The binder, an antibody Fv, covers a surface of a Bola-like protein from Opisthokonta that spans a helical face, the adjoining strands and nearby loops. The heavy chain lies mainly against a helix and one end of a strand, while the light chain reaches across the strands to several histidines. All structures here are computed, and every rise or fall in binding is a prediction that no experiment has checked.

Target sequence: MSSAAQGGPVELSIREKLTTLLSPSELMITNDSWKHRHHAPMRAQGGGSGETHFSVDVVSDTFKGKTTIQRHRMIHAALADEFAQGLHALSLKTKTEEEFQKATSA

Starting design: VH: QVQLRESGPGLVKPSQTLSLTCTVSGDSVSNPDAYWNWIRQRPGRGLEWIGYILDDGKTNYNPSLRSRIAISLETAKNQLSLRLSSVSAADTAIYYCARAGHSDDGVTVFLYLDFWGQGTLVTVSS VL: DIQMTQSPSSLSASVGDRVTITCRASHNIYEHLNWYQQKPGKAPKLLIYAADNLQSGVPSRFSGSGSRTDFTLTISSLQPEDFAAYYCQQSLSPFPTFGQGTRLEIK

The predicted pose of the binder on its target:
Amino acid sequence: MSSAAQGGPVELSIREKLTTLLSPSELMITNDSWKHRHHAPMRAQGGGSGETHFSVDVVSDTFKGKTTIQRHRMIHAALADEFAQGLHALSLKTKTEEEFQKATSA
Amino acid sequence: QVQLRESGPGLVKPSQTLSLTCTVSGDSVSNPDAYWNWIRQRPGRGLEWIGYILDDGKTNYNPSLRSRIAISLETAKNQLSLRLSSVSAADTAIYYCARAGHSDDGVTVFLYLDFWGQGTLVTVSS
Amino acid sequence: DIQMTQSPSSLSASVGDRVTITCRASHNIYEHLNWYQQKPGKAPKLLIYAADNLQSGVPSRFSGSGSRTDFTLTISSLQPEDFAAYYCQQSLSPFPTFGQGTRLEIK
Repeated sequence: MSSAAQGGPVELSIREKLTTLLSPSELMITNDSWKHRHHAPMRAQGGGSGETHFSVDVVSDTFKGKTTIQRHRMIHAALADEFAQGLHALSLKTKTEEEFQKATSA
Repeated sequence: QVQLRESGPGLVKPSQTLSLTCTVSGDSVSNPDAYWNWIRQRPGRGLEWIGYILDDGKTNYNPSLRSRIAISLETAKNQLSLRLSSVSAADTAIYYCARAGHSDDGVTVFLYLDFWGQGTLVTVSS
Repeated sequence: DIQMTQSPSSLSASVGDRVTITCRASHNIYEHLNWYQQKPGKAPKLLIYAADNLQSGVPSRFSGSGSRTDFTLTISSLQPEDFAAYYCQQSLSPFPTFGQGTRLEIK
């Protein structure tokens, strides 16, 4: 189900690929690209969608038995096309459902 | 203790391929938690990341050099290699191999180059 | 590509001085910032990882601070062995980039 705050093509691709890869119980994708415009807010120069930075908070039991670095690597591998096409950075937070419950109960 | 040592020809002619080997001891190139990197430093310049290779052979390359880079593993010898094609004088540099280790807080991963080789000078000259 | 800009490019200081080197990222890199020391003729050595974590074996006179785009490396009491080049490096991106370096000379 699409949200009213529809993202551009990179955000939608990230959402689709991570949903398929992880079947997440929580998936929050934030476009952080706009947080860098205070220096020189201008139109995109040299092409691209302007979608270069995202934060992803994801909760999935697909992560059970995987270390944090393993989770990081599987997500980066799944998004290799996006990195090749202009994605600069991805700030990741990954949790199992159990880890998520502990964090919200503390 | 983890040690890395670069080796290869010190002189390469223009338009040829620069080829270097990095021998690792105290860790395995098959370590699934490590990233195996090449970095270079041109004369009077700072550090420039070239690329890395993972234990499964997947690579990631500096976009400005990507068309000329090939990094590979030789697991039987516990080595990684760098090939840089079509070299010119601009490729004269000290070349380092380095391991990236990591830390995490259980949710976020931080990567950093914790062990470096001593470096090897490669001169591109006719 | 995330650009890293260091300031100053070089400085001279006396033994015992407090020295500060800054690093600015072109994009928010959160705390994904590392500092390296390179002595003349030697390979770089990791000093600080994740903005403010001191690497094992590094003297406590070294410290890091900052987040997002602005970062600082501080040497609280300069020693003769701290004569070196210093580099910051972002590791948020799968394409790490280094600052241009800061050369520290001892008067």

Residues are numbered sequentially along each chain, not by an antibody convention. Each step modifies the best design so far, called the working design, and is compared with it.

Step 1 changes heavy D to N at position 104, in CDR-H3 against target T68, and light L to I at position 92, in CDR-L3 against target A89 and S91. The variant ranks worse and cannot be placed reliably on the target. Isoleucine branches closer to the backbone and may fit the strand less well, but the two effects cannot be separated.

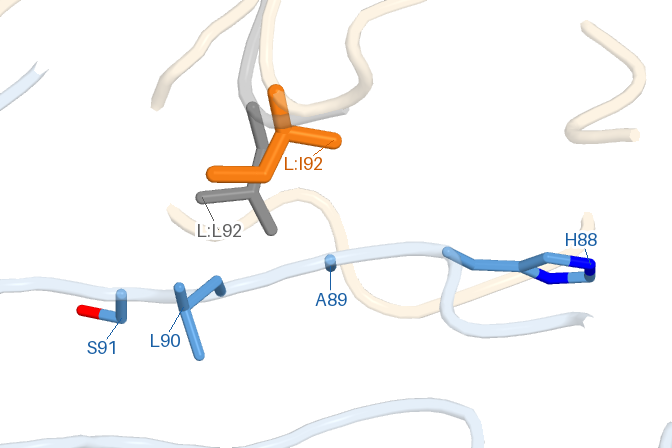
Light L to I at position 92 beside target H88, A89, L90 and S91, with the old side chain gray, the new one orange and the target's residues blue. Each close-up shows one of several predicted models, with close polar atoms joined by dashes; a bond that most other predictions lack is treated as absent in the text.

Step 2 changes light N to T at position 28, a CDR-L1 residue resting on target H36. Computed binding goes up, and this becomes the working design. The threonine only grazes target D32, K35 and H53, while light framework T69 takes over the packing on H36 and light R68 comes near the like-charged target K35. The compact side chain may help indirectly, by letting its neighbors settle differently.

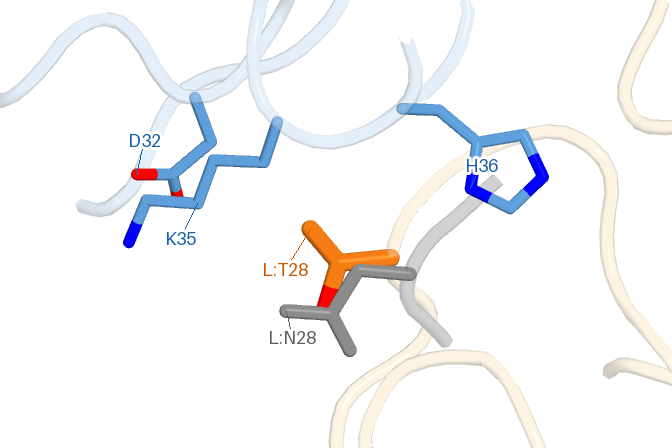
Light N to T at position 28, with target D32, K35 and H36.

In step 3, the replacement is heavy L to Q at position 111, where CDR-H3 brushes target I69 and H72. It is strongly disfavored by the calculation. The glutamine packs on I69, but heavy G106 loses its backbone hydrogen bond to target T68, and heavy V107 loses its hold on target T94 and K95. The leucine probably supports the loop shape that makes those contacts possible.

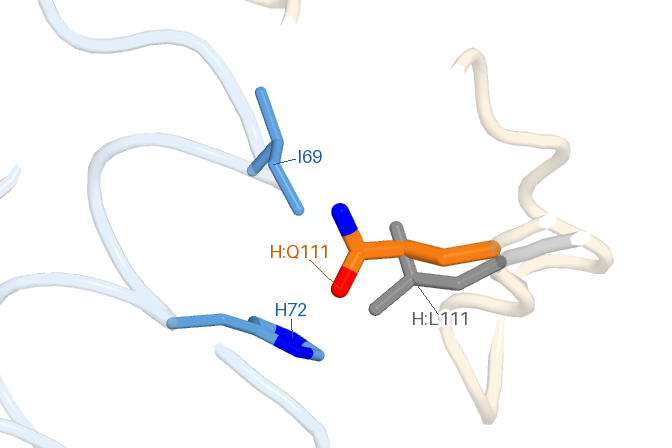
Heavy L to Q at position 111, with target I69 and H72.

Step 4 combines light Y to L at position 30 with light L to I at position 92. The tyrosine hydrogen-bonds to target D32 and S55 and lies against S91, and the leucine contacts target A89 and S91. The pair ranks far worse, with no dependable model of the complex. Removing a flat, polar ring from a polar patch may contribute, although the isoleucine could also be responsible.

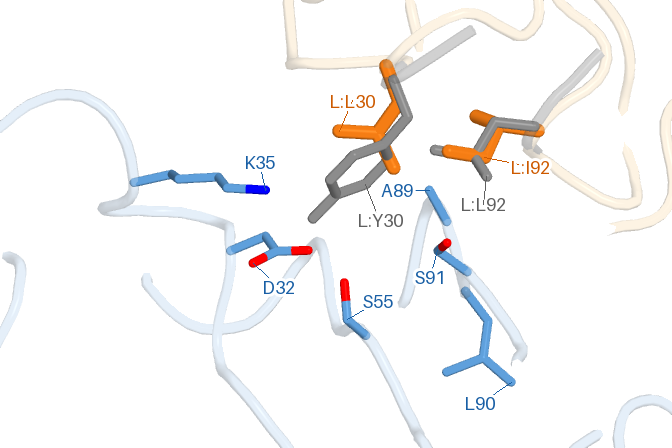
Light Y to L at position 30 and L to I at position 92, with target D32, S55, A89 and S91.

Step 5 makes heavy L to Y at position 54, in CDR-H2 against target R73, and heavy T to D at position 108, which hydrogen-bonds to the backbone of target L92. Computed binding goes down sharply, and the binder's position becomes uncertain. The ring might crowd R73, or the carboxylate might be a poor partner for the strand backbone.

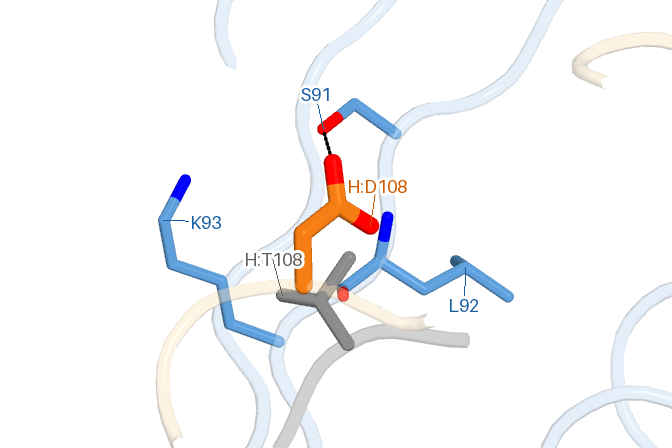
Heavy T to D at position 108, with target S91, L92 and K93.

Step 6 introduces heavy K to R at position 58, a CDR-H2 residue with no stable target contact, and heavy D to T at position 104, against target T68. Together they are predicted to boost binding, and both enter the working design. The arginine packs on target A77 and hydrogen-bonds to the backbone of R73, despite their like charges. The threonine keeps the T68 contact, and light R68 is no longer close to target K35. Arginine's reach and hydrogen-bond donors offer a plausible explanation, but neither replacement is tested alone.

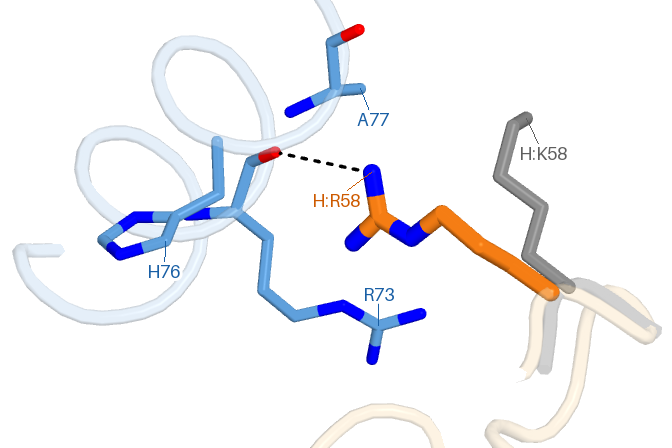
Heavy K to R at position 58, with target R73, H76 and A77.

Step 7 pairs heavy Y to K at position 35, in CDR-H1, with light T to K at position 28. The tyrosine lightly touches target I69, H72 and R73, and the threonine skims target D32 and H36. This variant ranks far worse and yields no trustworthy arrangement. Charge repulsion is a possible cause, since the lysines would lie near target R73 and K35, respectively.

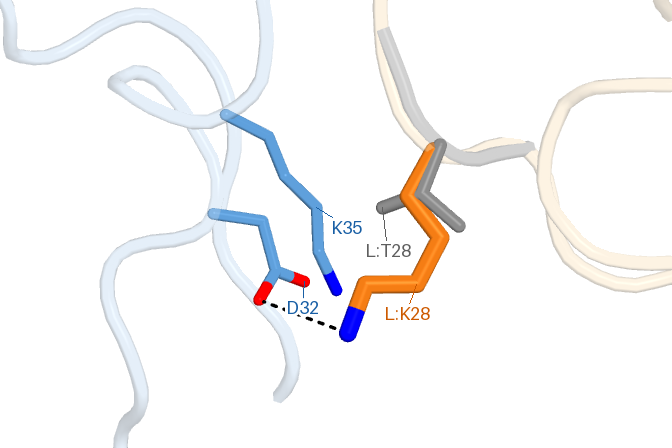
Light T to K at position 28, with target D32 and K35.

Step 8 changes heavy V to L at position 107, which forms a backbone-to-backbone hydrogen bond with target T94 and packs on K95. The replacement is predicted to diminish binding greatly. Both contacts survive, yet a salt bridge from heavy D56 to target R73 disappears. The longer side chain may nudge the heavy chain out of place, though the local contacts do not explain so large a drop.

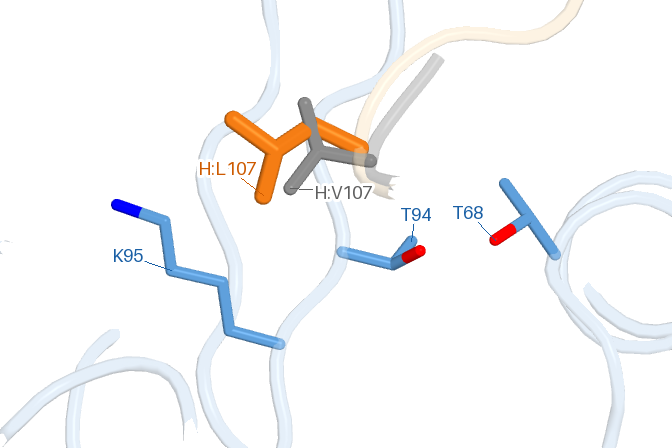
Heavy V to L at position 107, with target T68, T94 and K95.

Step 9 tests heavy T to I at position 104, still packed against target T68. Computed binding goes down steeply, and no reliable complex emerges. Isoleucine keeps threonine's branching but is larger and lacks the hydroxyl, which suggests that the site prefers a small, polar residue.

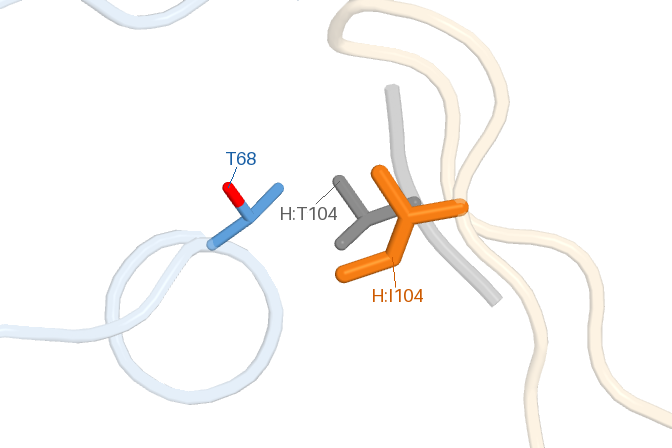
Heavy T to I at position 104, with target T68.

Step 10 makes heavy T to M at position 104, next to target T68, and heavy V to I at position 107, next to target T94 and K95. The calculation strongly disfavors the pair and leaves its placement unresolved. Both replacements add hydrophobic bulk to CDR-H3, so the outcome is consistent with steps 8 and 9.

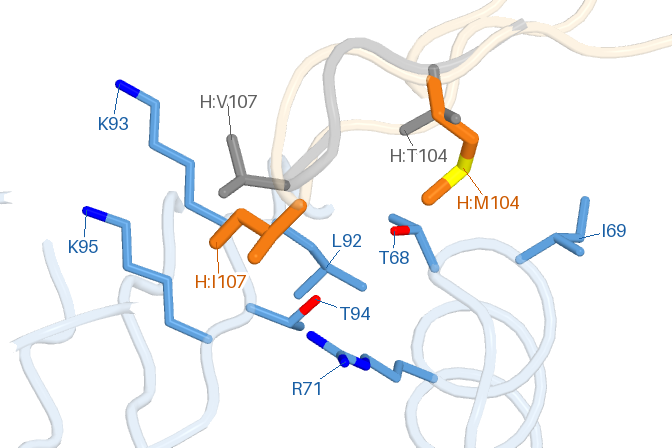
Heavy T to M at position 104 and V to I at position 107, laid onto the earlier design's pose, with target T68, K93, T94 and K95.

Step 11 changes only heavy Y to R at position 35, at the edge of target I69, H72 and R73. It ranks far worse, again without a credible binding geometry. Even a lightly touching tyrosine evidently matters. Its ring may support the surrounding loops, and a positive charge beside R73 may add a further cost.

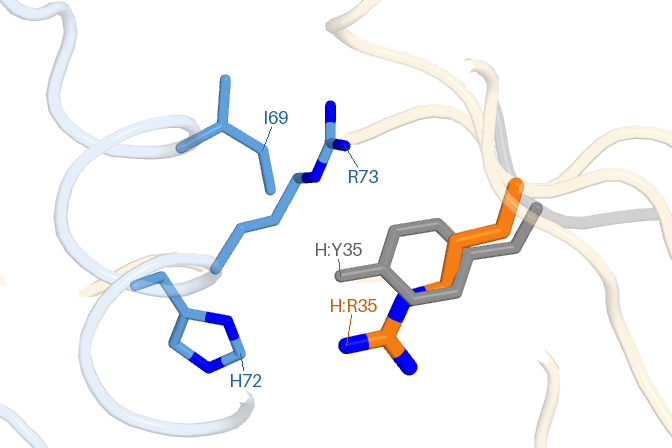
Heavy Y to R at position 35, with target I69, H72 and R73.

Step 12 combines heavy H to N at position 102, heavy G to A at position 106 and light Y to I at position 30. The histidine packs on target I69, the glycine's backbone bonds to target T68, and the tyrosine bonds to target D32 and contacts S91. Computed binding goes down a long way, and the model cannot settle the binder's position. Losing either ring or restricting the glycine's flexible backbone could each be responsible.

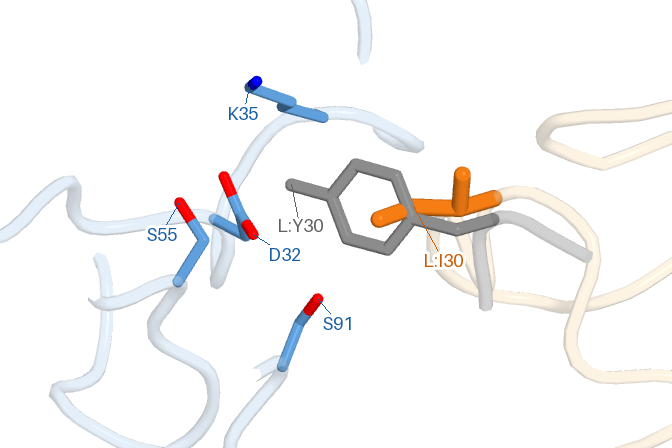
Light Y to I at position 30, laid onto the earlier design's pose, with target D32, K35, S55 and S91.

Step 13 makes heavy R to F at position 58, which contacts target R73 and A77, and light H to L at position 27, in CDR-L1 against target H53. These are predicted to diminish binding markedly. The phenylalanine keeps A77 but cannot hydrogen-bond to R73, and the leucine packs on target H53 and H88. Heavy V107 also loses target T94 and K95, so the added packing apparently does not make up for the missing anchors.

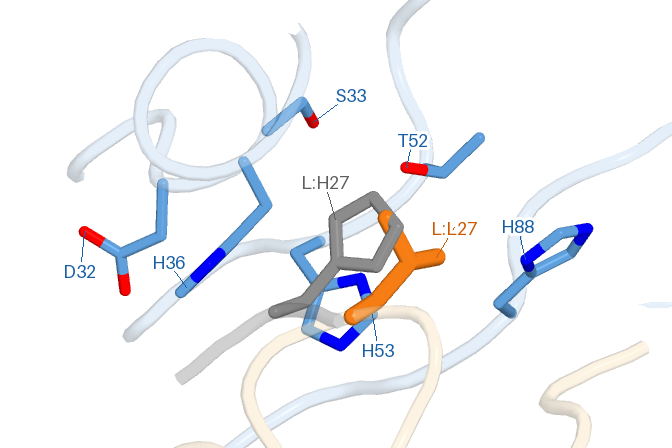
Light H to L at position 27, with target H36, H53 and H88.

Step 14 reverts heavy R to K at position 58, beside target R73 and A77, and adds heavy V to I at position 107, beside target T94 and K95. The result ranks far worse. The lysine finds no lasting contact, and the isoleucine packs on target K93 instead of holding T94 and K95. Heavy D56 loses its salt bridge to R73, and light L92 leaves target S91, suggesting a disturbance across both chains.

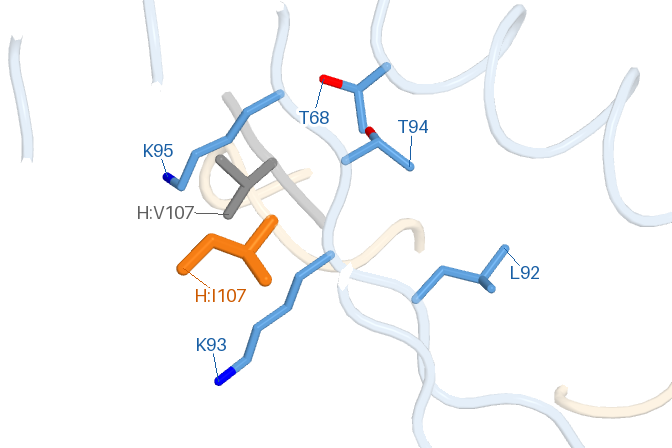
Heavy V to I at position 107, with target K93, T94 and K95.

Step 15 introduces heavy R to Q at position 58, heavy T to Q at position 108 and light Y to H at position 30. Beforehand, the arginine holds target R73 and A77, the threonine skims target T68, L92 and K93, and the tyrosine contacts target D32 and S91. The set is disfavored by the calculation. Heavy Q58 merely brushes A77, heavy Q108 packs on K93, and light H30 sits loosely by target D32, S55 and S91. The lost hydrogen bond to R73 is one plausible cost among the three changes.

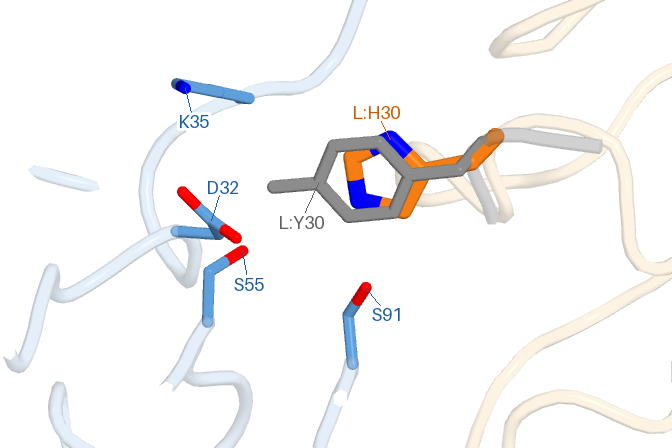
Light Y to H at position 30, with target D32, S55 and S91.

Step 16 pairs heavy R to I at position 58, against target R73 and A77, with heavy V to D at position 107, against target T94 and K95. Computed binding goes down sharply. The isoleucine hardly reaches A77, while the aspartate packs on target K93 and forms a salt bridge with K95. The binder shifts, gaining light-chain contacts with target H53, A84 and H88 but losing the packing of light I2 on H53 and the heavy-chain bonds to T68, R73 and T94. The new salt bridge seems a poor exchange for that network.

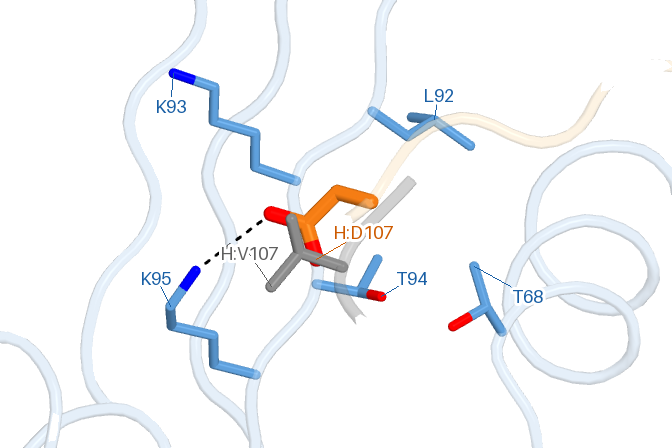
Heavy V to D at position 107, with target T68, K93, T94 and K95.

Step 17 makes heavy V to S at position 107, heavy F to Y at position 110 and light Y to H at position 30. The valine holds target T94 and K95, the phenylalanine has no persistent target contact, and the tyrosine meets target D32 and S91. The combination is favored by the calculation and becomes the working design. The serine keeps the T94 backbone bond and packs on both K93 and K95. Heavy Y110 remains clear of the target, and light H30 makes only faint contacts, without the bond to D32. A small, neutral side chain may fit well beside the lysines, but the gain cannot be assigned to one replacement.

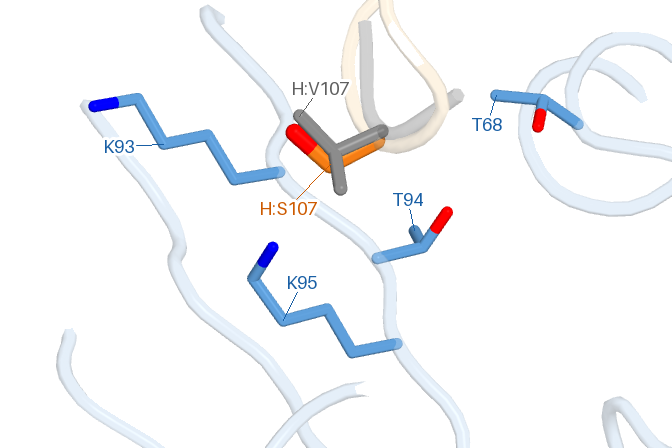
Heavy V to S at position 107, with target T68, K93, T94 and K95.

Step 18 combines heavy Y to V at position 35, heavy D to W at position 56 and light P to T at position 94. The tyrosine borders target I69, H72 and R73, the aspartate forms a salt bridge with R73, and the proline packs on target F83. This variant ranks far worse. The valine only grazes I69, the tryptophan packs on R73, and the threonine retains F83. The light chain gains contacts with target D32, H88 and A89, but heavy R58 and T108 lose their hydrogen bonds to the target backbone. Dismantling the polar network around R73 probably contributes.

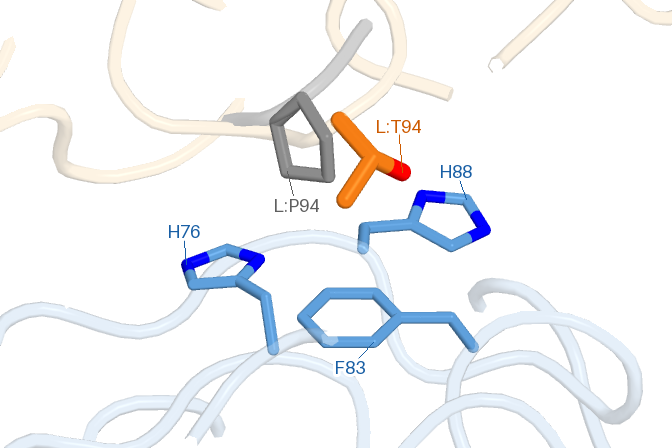
Light P to T at position 94, with target H76, F83 and H88.

The best design overall comes from step 17. It ranks far better than the starting design, and its interface is predicted with confidence. It carries heavy R58, T104, S107 and Y110, and light T28 and H30.

Final design: VH: QVQLRESGPGLVKPSQTLSLTCTVSGDSVSNPDAYWNWIRQRPGRGLEWIGYILDDGRTNYNPSLRSRIAISLETAKNQLSLRLSSVSAADTAIYYCARAGHSTDGSTVYLYLDFWGQGTLVTVSS VL: DIQMTQSPSSLSASVGDRVTITCRASHTIHEHLNWYQQKPGKAPKLLIYAADNLQSGVPSRFSGSGSRTDFTLTISSLQPEDFAAYYCQQSLSPFPTFGQGTRLEIK

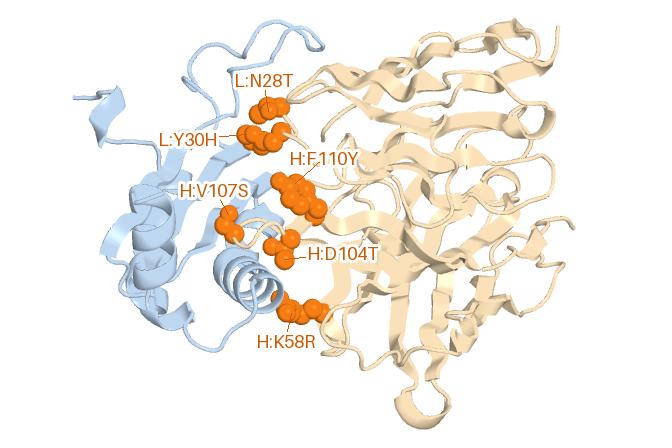
The whole final complex, with the target pale blue, the binder pale orange and the side chains that differ from the start as orange spheres.

On the helix, the predictions favor surrounding target R73 with acidic residues at heavy 55 and 56, leucine packing at heavy 54, and hydrogen bonds from the backbone of heavy P32 and from arginine at heavy 58. Every variant that gives up this arginine ranks worse, though always alongside other replacements. Heavy H102 and V109 cover target I69, and the lightly touching heavy Y35 and L111 are best retained.

Around target T68 and the strand from L92 to K95, the calculation favors a compact CDR-H3 that preserves hydrogen bonds involving the backbone. That means threonine at heavy 104, glycine at 106, a small neutral residue such as serine at 107, and threonine at 108. On the light chain, the favored design places L92 against target A89 and S91, P94 against F83, I2 and H27 against H53, and S93 and F95 against H88, with a small residue at position 28 and a polar ring at 30.

The predictions argue against larger hydrophobic residues at heavy 104 and 107, positive charge at heavy 35 and, less certainly, aliphatic residues at light 30. They also disfavor new local contacts that come at the expense of the bonds to target T68, R73 and T94.